# Antibody Fv designs against oligoribonuclease NrnB

The target is oligoribonuclease NrnB/cAMP/cGMP phosphodiesterase (DHH superfamily) from Cellvibrionaceae, possibly a single domain of it.

Target sequence: MNQQMNVQVYGGSIARMEGQVFASLYVGQHVENEAEQNAKGIEIMKVSCDEKVYEDMNASKYPFDAVISVRLKKAGGGKMGQHCVGIQVARPARETSKAS

Starting Fv, with heavy (HC) and light (LC) variable domains each numbered sequentially: VH: EVQLQESGPSLVKPSQTLSLTCSVTGDSGFINFWSWIRKFPGNKLEYMGYINDDEDTSYHPSLKSRISITRDTSKNQYYLQLNSVTTEDTATYYCARDVGKYWGQGTSVTVSS VL: DIVLTQSPATLSVTPGDSVSLSCRASQSVSNYLHWYQQKSHESPRLLIKYATQSLSGIPSRFSGSGSGTDFTLSINSVETEDFGMYFCQQINKAPATFGGGTKLEIK

The two are predicted to dock like this:
């Protein structure tokens, strides 16, 4: 049911109203098959998320790399959307290149 | 900059339906729900309800039987219907995104015979 | 419904005075309270969110304090552009409600 996605996180938002929490991420992902999709570069998406996902964003700088866990959900107009239930901030990998 | 603009009739007769449109232009920002608020004569504000991205709604209990909030994402528009209006519905009506930061300019509606 | 009682209803001051506006809730709203300014013929303007949080573009002379049931909006050294209506709003429990407002006017 849940899918993991490698993304760049550009930001997020959270709002509270009447005891409800509305949270979202704004993420980018490279176009998977550019020729087939007639697209290049990075696809930008707004993805709703759990409050804990918003709170777990612990980055000093935006954008940052992360792996997000998403599930399908019903969206308005009978369409399908994604909802982020988990985020794992990618740590900067130490380059194995010439550190001298 | 995000801008919200209410539009609709300024005069509605009792028992009719009040229909208002909120049109949103500019940057879409980090926004999760859209609200309708009204201000009565005498500076009393009432939170009427909201709609979110999933088209889930929440309505003020006193309005629940006659209010409908809907949206058309392709037009970036949000709608208020208020059925069976009375003179007590005379107010300035506002739309807002996330209620707090972005409000429309307001539209004055008078309910009168 | 949670009732928000704002006091005083009207506050007459001279520019340069510092003032405090009160908002009291009939039951706890935690920190889920916003403050707005509304001048004549304008839309409400968010001044303070979540009781104490400032916003970019709002002068630093505005500050908020309190939690639970007692909240205060402070204006340090009132300027002429500050005159108008001030409202608190609770967003803790449905239905969200506003206070009756405080009118800040020139003495």
């Amino acid at each position: 049911m849940n899918q993991q996605m490698n993304v760049q996180v550009y930001g997020g938002s959270i709002a509270r109203m009447e005891g409800q929490v509305f949270a979202s991420l704004y993420v980018g992902q490279h176009v998977e098959n550019e020729a087939e999709q007639n697209a290049k570069g990075i696809e930008i998406m707004k993805v709703s998320c759990d409050e804990k996902v918003y709170e777990d964003m612990n980055a000093s700088k935006y954008p940052f790399d992360a792996v997000i866990s998403v599930r399908l959900k019903k969206a308005g107009g009978g369409k399908m959307g994604q909802h982020c239930v988990g985020i794992q901030v990618a740590r900067p990998a130490r380059e194995t290149s010439k550190a001298s | 900059e995000v801008q919200l603009q209410e539009s609709g009739p300024s005069l509605v007769k009792p028992s009719q339906t009040l229909s208002l449109t909120c049109s949103v232009t500019g940057d879409s920002g980090f926004i999760n729900f859209w609200s309708w608020i009204r201000k009565f004569p005498g500076n009393k504000l009432e939170y009427m309800g909201y709609i979110n991205d999933d088209e889930d709604t929440s309505y003020h209990p006193s309005l629940k039987s006659r209010i409908s909030i809907t949206r058309d994402t392709s037009k970036n528009q949000y709608y208020l219907q208020l059925n069976s209006v009375t003179t007590e519905d005379t107010a300035t009506y506002y739309c807002a995104r996330d209620v707090g930061k972005y409000w429309g300019q307001g539209t004055s509606v008078t309910v009168s015979s | 419904d949670i009732v928000l009682t704002q006091s005083p209803a009207t506050l007459s001051v001279t520019p340069g005075d510092s003032v405090s506006l009160s908002c009291r809730a009939s039951q706890s709203v935690s920190n889920y309270l916003h403050w707005y300014q509304q001048k004549s013929h304008e839309s409400p303007r968010l001044l303070i969110k979540y009781a104490t949080q400032s916003l970019s573009g709002i002068p630093s002379r505005f500050s908020g304090s309190g939690s639970g049931t007692d909240f205060t909006l402070s204006i340090n050294s009132v300027e002429t552009e500050d005159f108008g209506m001030y409202f608190c709003q609770q967003i803790n429990k449905a239905p969200a409600t506003f206070g009756g407002g405080t009118k800040l006017e020139i003495k």

All structures and binding effects described here are computed predictions, and none has been measured.

## 1. HC serine 58 to lysine

In the starting design, the first incumbent, HC Ser58 of CDR-H2 hydrogen-bonds to Glu18 in a target loop. The substitution is predicted to be tolerated, with no clear gain, and the incumbent stays. Lysine bonds to the backbone of Glu18 without forming a salt bridge, so it probably just trades one polar contact for another.

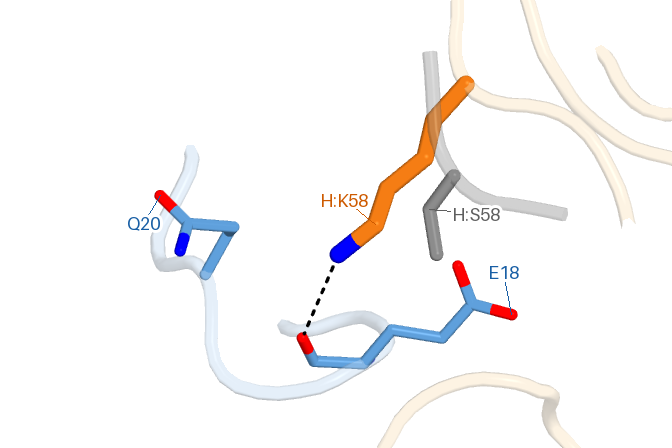
HC serine 58 (gray) to lysine (orange), with target Glu18 and Gln20 in blue. Throughout, dashed lines are the polar contacts of just the one model drawn; the description keeps to bonds found in a majority of the models.

## 2. LC isoleucine 91 to lysine

LC Ile91 in CDR-L3 rests against target Arg16 and Met17, and its backbone hydrogen-bonds to that of Glu18. By the model, the lysine design is far less likely to bind, and it is dropped. No reliable bound structure emerges. Lysine may fail because it replaces branched, nonpolar packing with a positive charge beside Arg16.

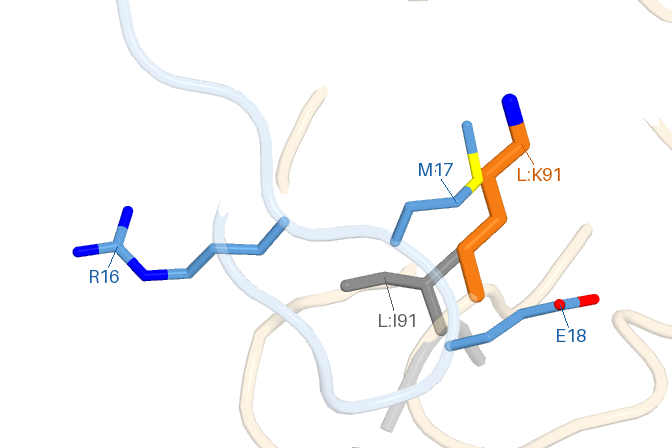
LC isoleucine 91 to lysine, with target Arg16, Met17 and Glu18.

## 3. LC proline 95 to glutamate

LC Pro95, also in CDR-L3, only grazes target Glu18. Glutamate is predicted to be severely damaging and is not kept. The model cannot place this Fv with confidence. So faint an original contact hardly explains the loss, but proline may hold the loop in shape for its neighbors, and a new carboxylate could repel Glu18.

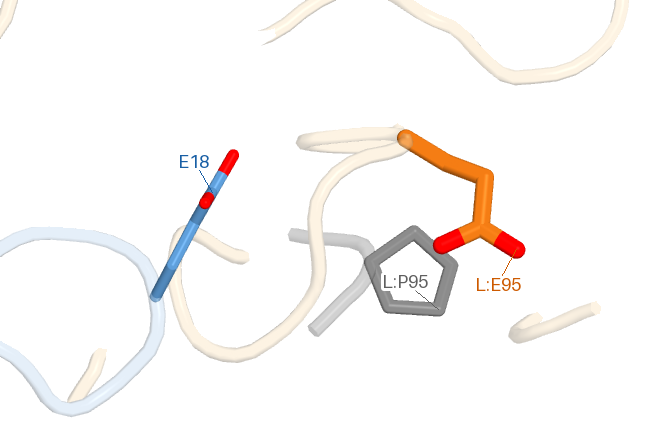
LC proline 95 to glutamate, with target Glu18.

## 4. LC asparagine 92 to tyrosine

LC Asn92 in CDR-L3 meets target Gly19 through a hydrogen bond between their backbones. The substitution is computed to be about neutral, leaving the incumbent in place. Tyrosine keeps the bond and its ring finds no partner, which suggests that the main chain does the work here.

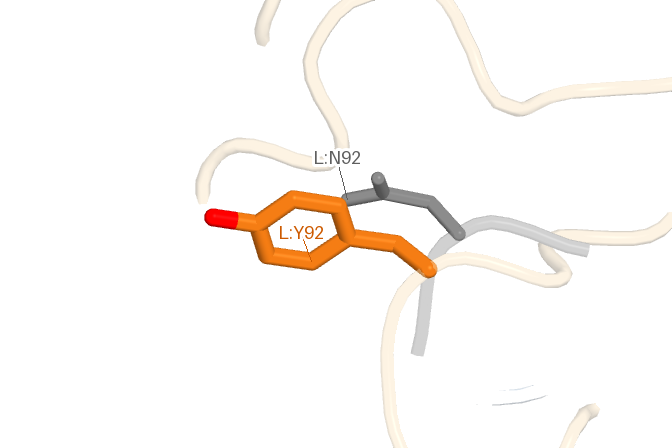
LC asparagine 92 to tyrosine, with no target residue near enough to show.

## 5. HC glutamate 55 to serine

HC Glu55 in CDR-H2 lies against Gly76 at the end of a target strand. Serine is predicted to be tolerated but does not displace the incumbent. The shorter side chain only brushes Gly76, so neither close packing nor a negative charge seems essential at this position.

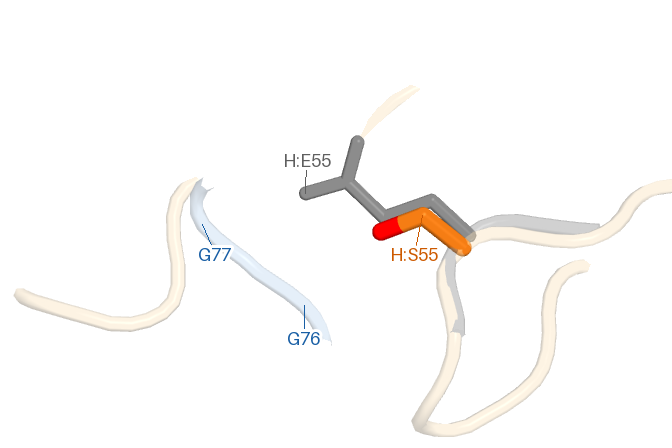
HC glutamate 55 to serine, with target Gly76 and Gly77.

## 6. HC asparagine 32 to glutamine

HC Asn32 in CDR-H1 hydrogen-bonds to target Ser13 and Ser24 and leans on Phe22. The substitution is predicted to stabilize the complex, and this design becomes the incumbent. Glutamine keeps those contacts, adds a hydrogen bond to the Ser13 backbone, and fits against Ala15 and Ala23. Its extra methylene probably lets the same amide chemistry reach further across these small strand residues.

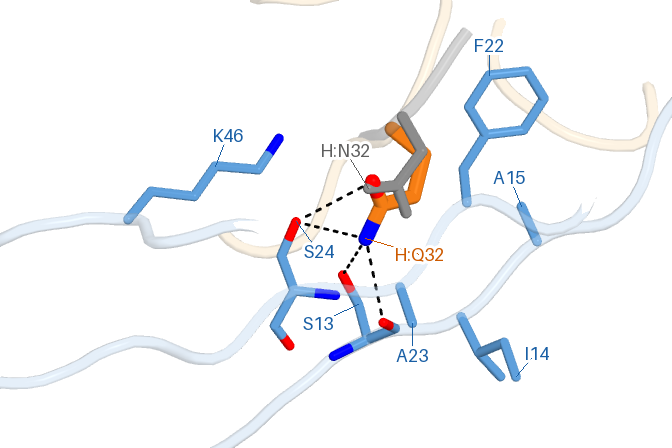
HC asparagine 32 to glutamine, with target residues including Ser13, Ala15, Phe22, Ala23 and Ser24.

## 7. HC isoleucine 31 to glycine

HC Ile31 in CDR-H1 uses its backbone to hydrogen-bond to target Lys46. Glycine is computed to be favorable and joins HC Gln32 in the new incumbent. The bond survives, and the backbone of HC Gly29 now bonds to Lys46 as well. Removing a bulky, branched side chain may free the loop to turn its main chain toward the lysine.

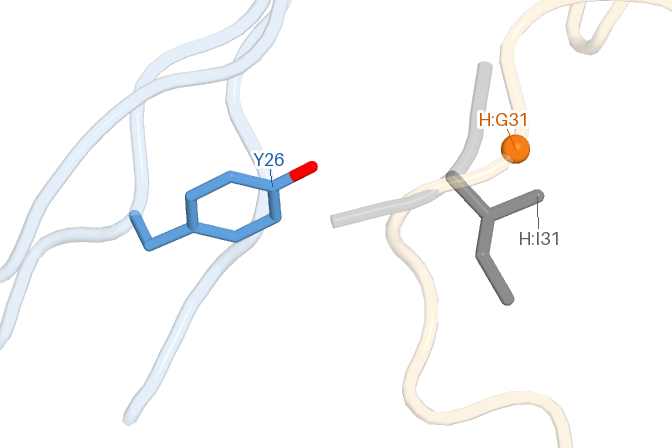
HC isoleucine 31 to glycine, with target Tyr26.

## 8. LC asparagine 92 to lysine

In the incumbent, LC Asn92 still pairs its backbone with that of target Gly19. By the model, the lysine design is about as likely to bind, and asparagine stays. The backbone bond persists, as it does with tyrosine. Amide, aromatic and basic side chains all fare alike, probably because none of them engages the target.

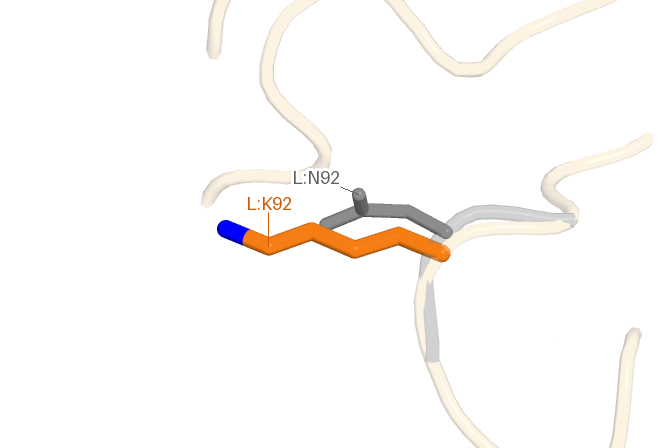
LC asparagine 92 to lysine, with no target residue within drawing range.

## 9. HC aspartate 98 to arginine

HC Asp98 in CDR-H3 sits against target Ala15. The substitution is computed to be unfavorable and is set aside. Arginine still touches Ala15, but CDR-H1 suffers: HC Gly29 loses its backbone bond to target Tyr26, and HC Gln32 no longer lies against Ala15 and Ala23. The small, acidic aspartate may help the neighboring loop seat itself in a way that a long, basic residue cannot.

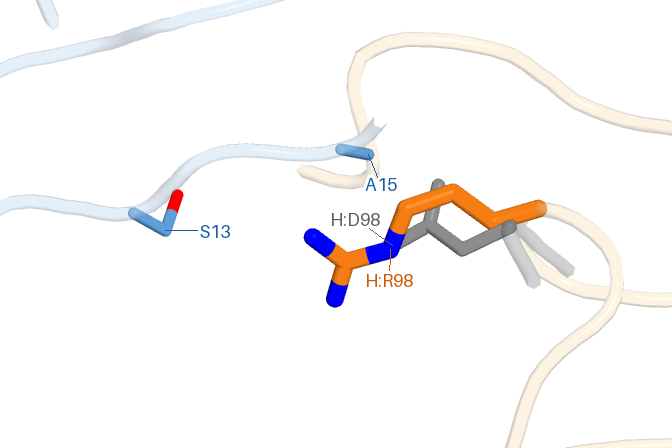
HC aspartate 98 to arginine, with target Ser13 and Ala15.

## 10. HC phenylalanine 33 to aspartate

The ring of HC Phe33 in CDR-H1 nestles among target Ala15, Arg16, Met17 and Phe22. Aspartate is predicted to destabilize the complex greatly, so the incumbent stands. The prediction yields no dependable binding arrangement. A short, charged side chain presumably leaves this largely hydrophobic patch unfilled and is costly to bury there.

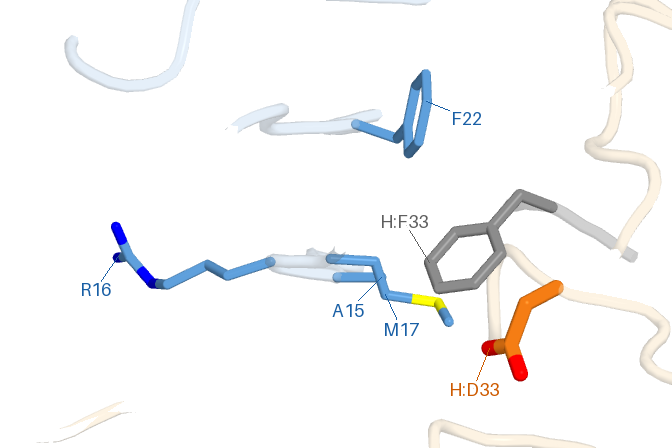
HC phenylalanine 33 to aspartate, with target Ala15, Arg16, Met17 and Phe22.

## 11. HC aspartate 54 to asparagine

HC Asp54 in CDR-H2 lies alongside target Lys73 and forms a salt bridge with it. The asparagine design is less likely to bind, by the model, and is not carried forward. The Lys73 contacts give way to a hydrogen bond between the backbones of HC Asn54 and target Gly76. Since the two side chains are nearly the same size, the missing charge is the likely cause.

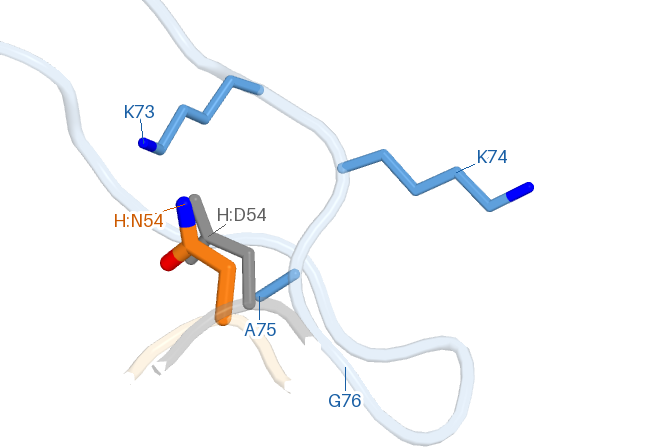
HC aspartate 54 to asparagine, with target Lys73, Lys74, Ala75 and Gly76.

## 12. HC glutamate 55 to lysine

In the incumbent, HC Glu55 contacts target Gly76 and hydrogen-bonds to the backbone of Gly77. Lysine is computed to be highly unfavorable and is discarded. It loses the hydrogen bond and hardly reaches Gly76. Serine makes equally little contact yet is tolerated in design 5, so the trouble may be the added positive charge near the target stretch bearing Lys73 and Lys74.

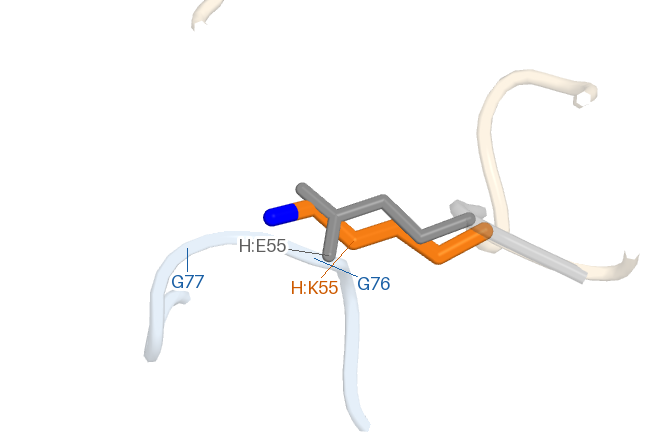
HC glutamate 55 to lysine, with target Gly76 and Gly77.

## 13. LC alanine 96 to isoleucine

LC Ala96 in CDR-L3 touches target Glu18 and hydrogen-bonds to it through its own backbone. This substitution is predicted to be very damaging, and alanine is retained. Isoleucine contacts Met17 and Glu18 but loses the backbone bond. HC Tyr50 gains a hydrogen bond to Glu18, while both it and HC Asn52 come away from target Phe22. The added bulk appears to shift the fit, costing more than the new contacts supply.

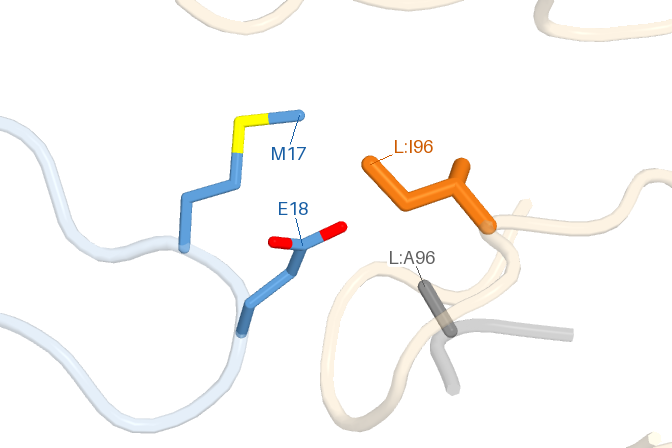
LC alanine 96 to isoleucine, with target Met17 and Glu18.

## 14. HC aspartate 53 to tryptophan

HC Asp53 in CDR-H2 forms a salt bridge with target Lys46. The model predicts that tryptophan destabilizes the complex, and the incumbent is unchanged. The indole lies against Lys46, but that contact apparently cannot make up for the lost charge pair.

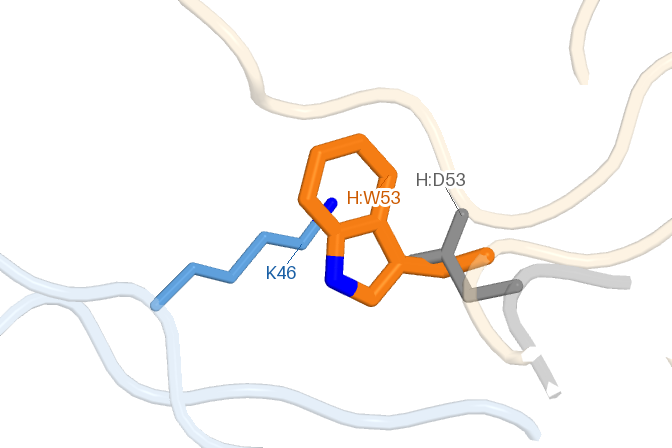
HC aspartate 53 to tryptophan, with target Lys46.

## 15. LC tyrosine 50 to arginine

LC Tyr50 in CDR-L2 leans against target Arg16. Arginine is predicted to be tolerated, with little change either way, and is not adopted. It places a positive charge close to Arg16, so the contacts do not explain the lack of a penalty. Water around the flexible side chains might soften the repulsion.

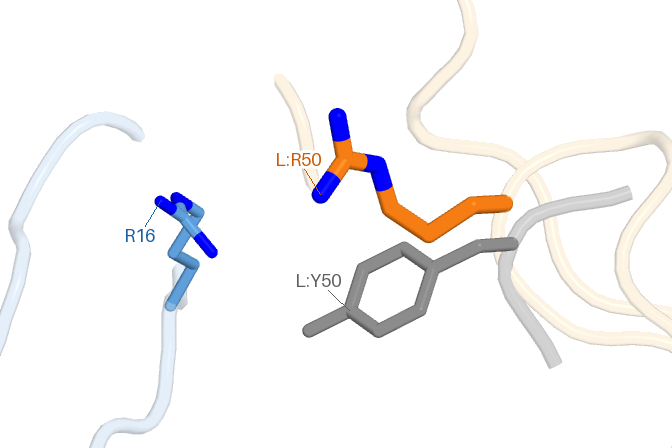
LC tyrosine 50 to arginine, with target Arg16.

## 16. HC phenylalanine 33 to tyrosine

HC Phe33 covers the patch formed by target Ala15, Arg16, Met17 and Phe22. The tyrosine design is computed to be on a par with the incumbent, which keeps its place. Tyrosine preserves the packing and adds a hydrogen bond to the Arg16 backbone. Taken with design 10, this suggests that the ring is what counts, while the new bond may only repay the cost of stripping water from the hydroxyl.

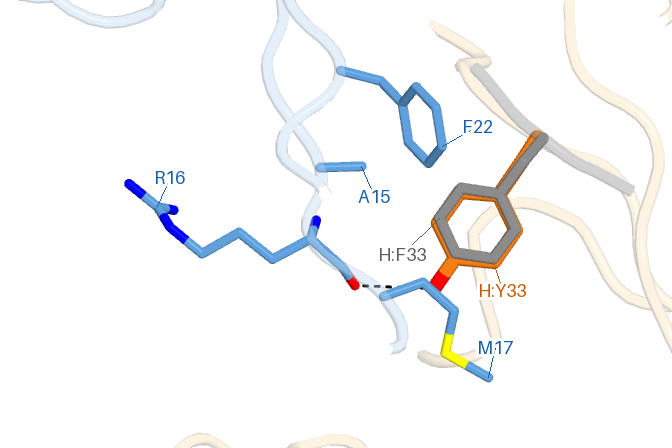
HC phenylalanine 33 to tyrosine, with target Ala15, Arg16, Met17 and Phe22.

## 17. HC valine 99 to glutamate

HC Val99 in CDR-H3 has no consistent contact with the target. Glutamate is predicted to be advantageous and enters the incumbent alongside HC Gly31 and Gln32. It only skims target Ile14 and Ala15, too lightly to explain the gain. Longer-range attraction to nearby Arg16 is possible, although no salt bridge appears.

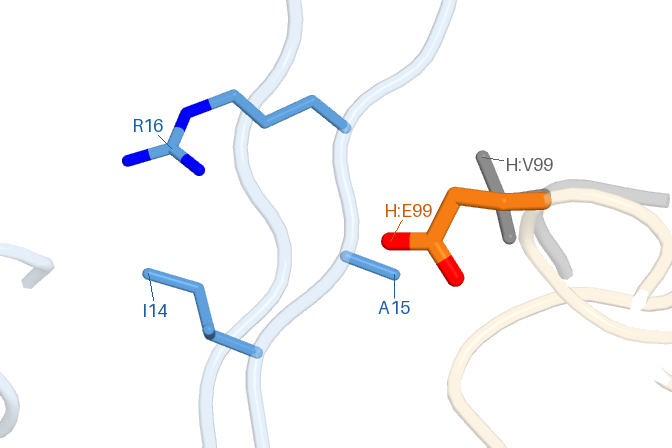
HC valine 99 to glutamate, with target Ile14, Ala15 and Arg16.

## 18. HC aspartate 98 to leucine

HC Asp98, now next to HC Glu99, still rests on target Ala15. By the model, the leucine design is much less likely to bind, and it is dropped. Leucine makes no lasting target contact. CDR-H1 also loses backbone hydrogen bonds, from HC Gly29 to target Tyr26 and Lys46 and from HC Phe30 to target Ser13. Both arginine and leucine disturb that loop, which supports an indirect role for aspartate in positioning it.

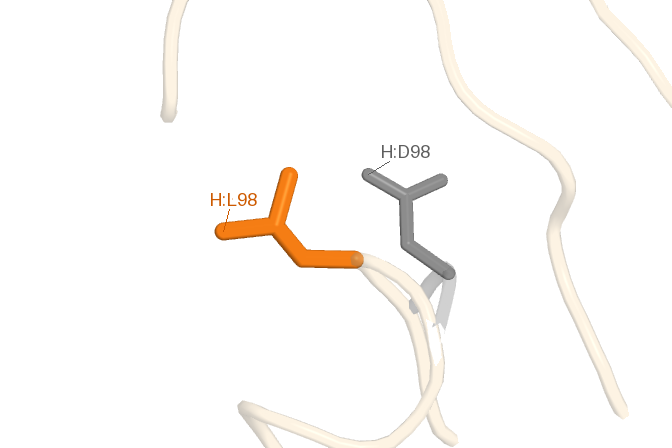
HC aspartate 98 to leucine, with the old binder overlaid on the new pose and no target residue near enough to show.

## The final design

The best design is design 17, which carries HC isoleucine 31 to glycine, asparagine 32 to glutamine and valine 99 to glutamate. It is predicted to be far more likely to bind than the starting Fv, and its interface is modelled with confidence.

Final sequence: VH: EVQLQESGPSLVKPSQTLSLTCSVTGDSGFGQFWSWIRKFPGNKLEYMGYINDDEDTSYHPSLKSRISITRDTSKNQYYLQLNSVTTEDTATYYCARDEGKYWGQGTSVTVSS VL: DIVLTQSPATLSVTPGDSVSLSCRASQSVSNYLHWYQQKSHESPRLLIKYATQSLSGIPSRFSGSGSGTDFTLSINSVETEDFGMYFCQQINKAPATFGGGTKLEIK

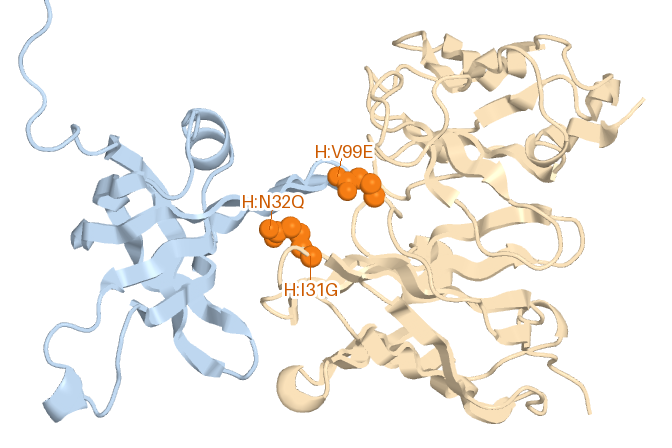
The final complex, with the target in pale blue, the Fv in pale orange and the side chains that differ from the start as orange spheres.

## What the predictions favor

On the target strands, the predictions favor an aromatic ring at HC 33, either phenylalanine or tyrosine, to cover Ala15, Met17 and Phe22. Glutamine at HC 32 suits the polar Ser13 and Ser24, and glycine at HC 31 seems to help the CDR-H1 backbone engage Lys46.

Acidic HC residues are favored in several places. HC Asp53 and Asp54 pair with target Lys46 and Lys73, HC Asp98 appears to support CDR-H1, and HC Glu99 helps for less certain reasons. HC 55 accepts glutamate or serine.

Around target Arg16 to Gly19, the model prefers CDR-L3 as it starts, with nonpolar LC Ile91, the rigid LC Pro95 and small LC Ala96. LC 92, LC 50 and HC 58 accept the replacements tried but gain nothing clear from them.

The predictions argue against lysine at HC 55 or LC 91, an acid at HC 33 or LC 95, extra bulk at LC 96, and giving up the aspartates at HC 53, 54 or 98. A new contact is no guarantee of better predicted binding, especially when it costs a salt bridge or unsettles a neighboring loop.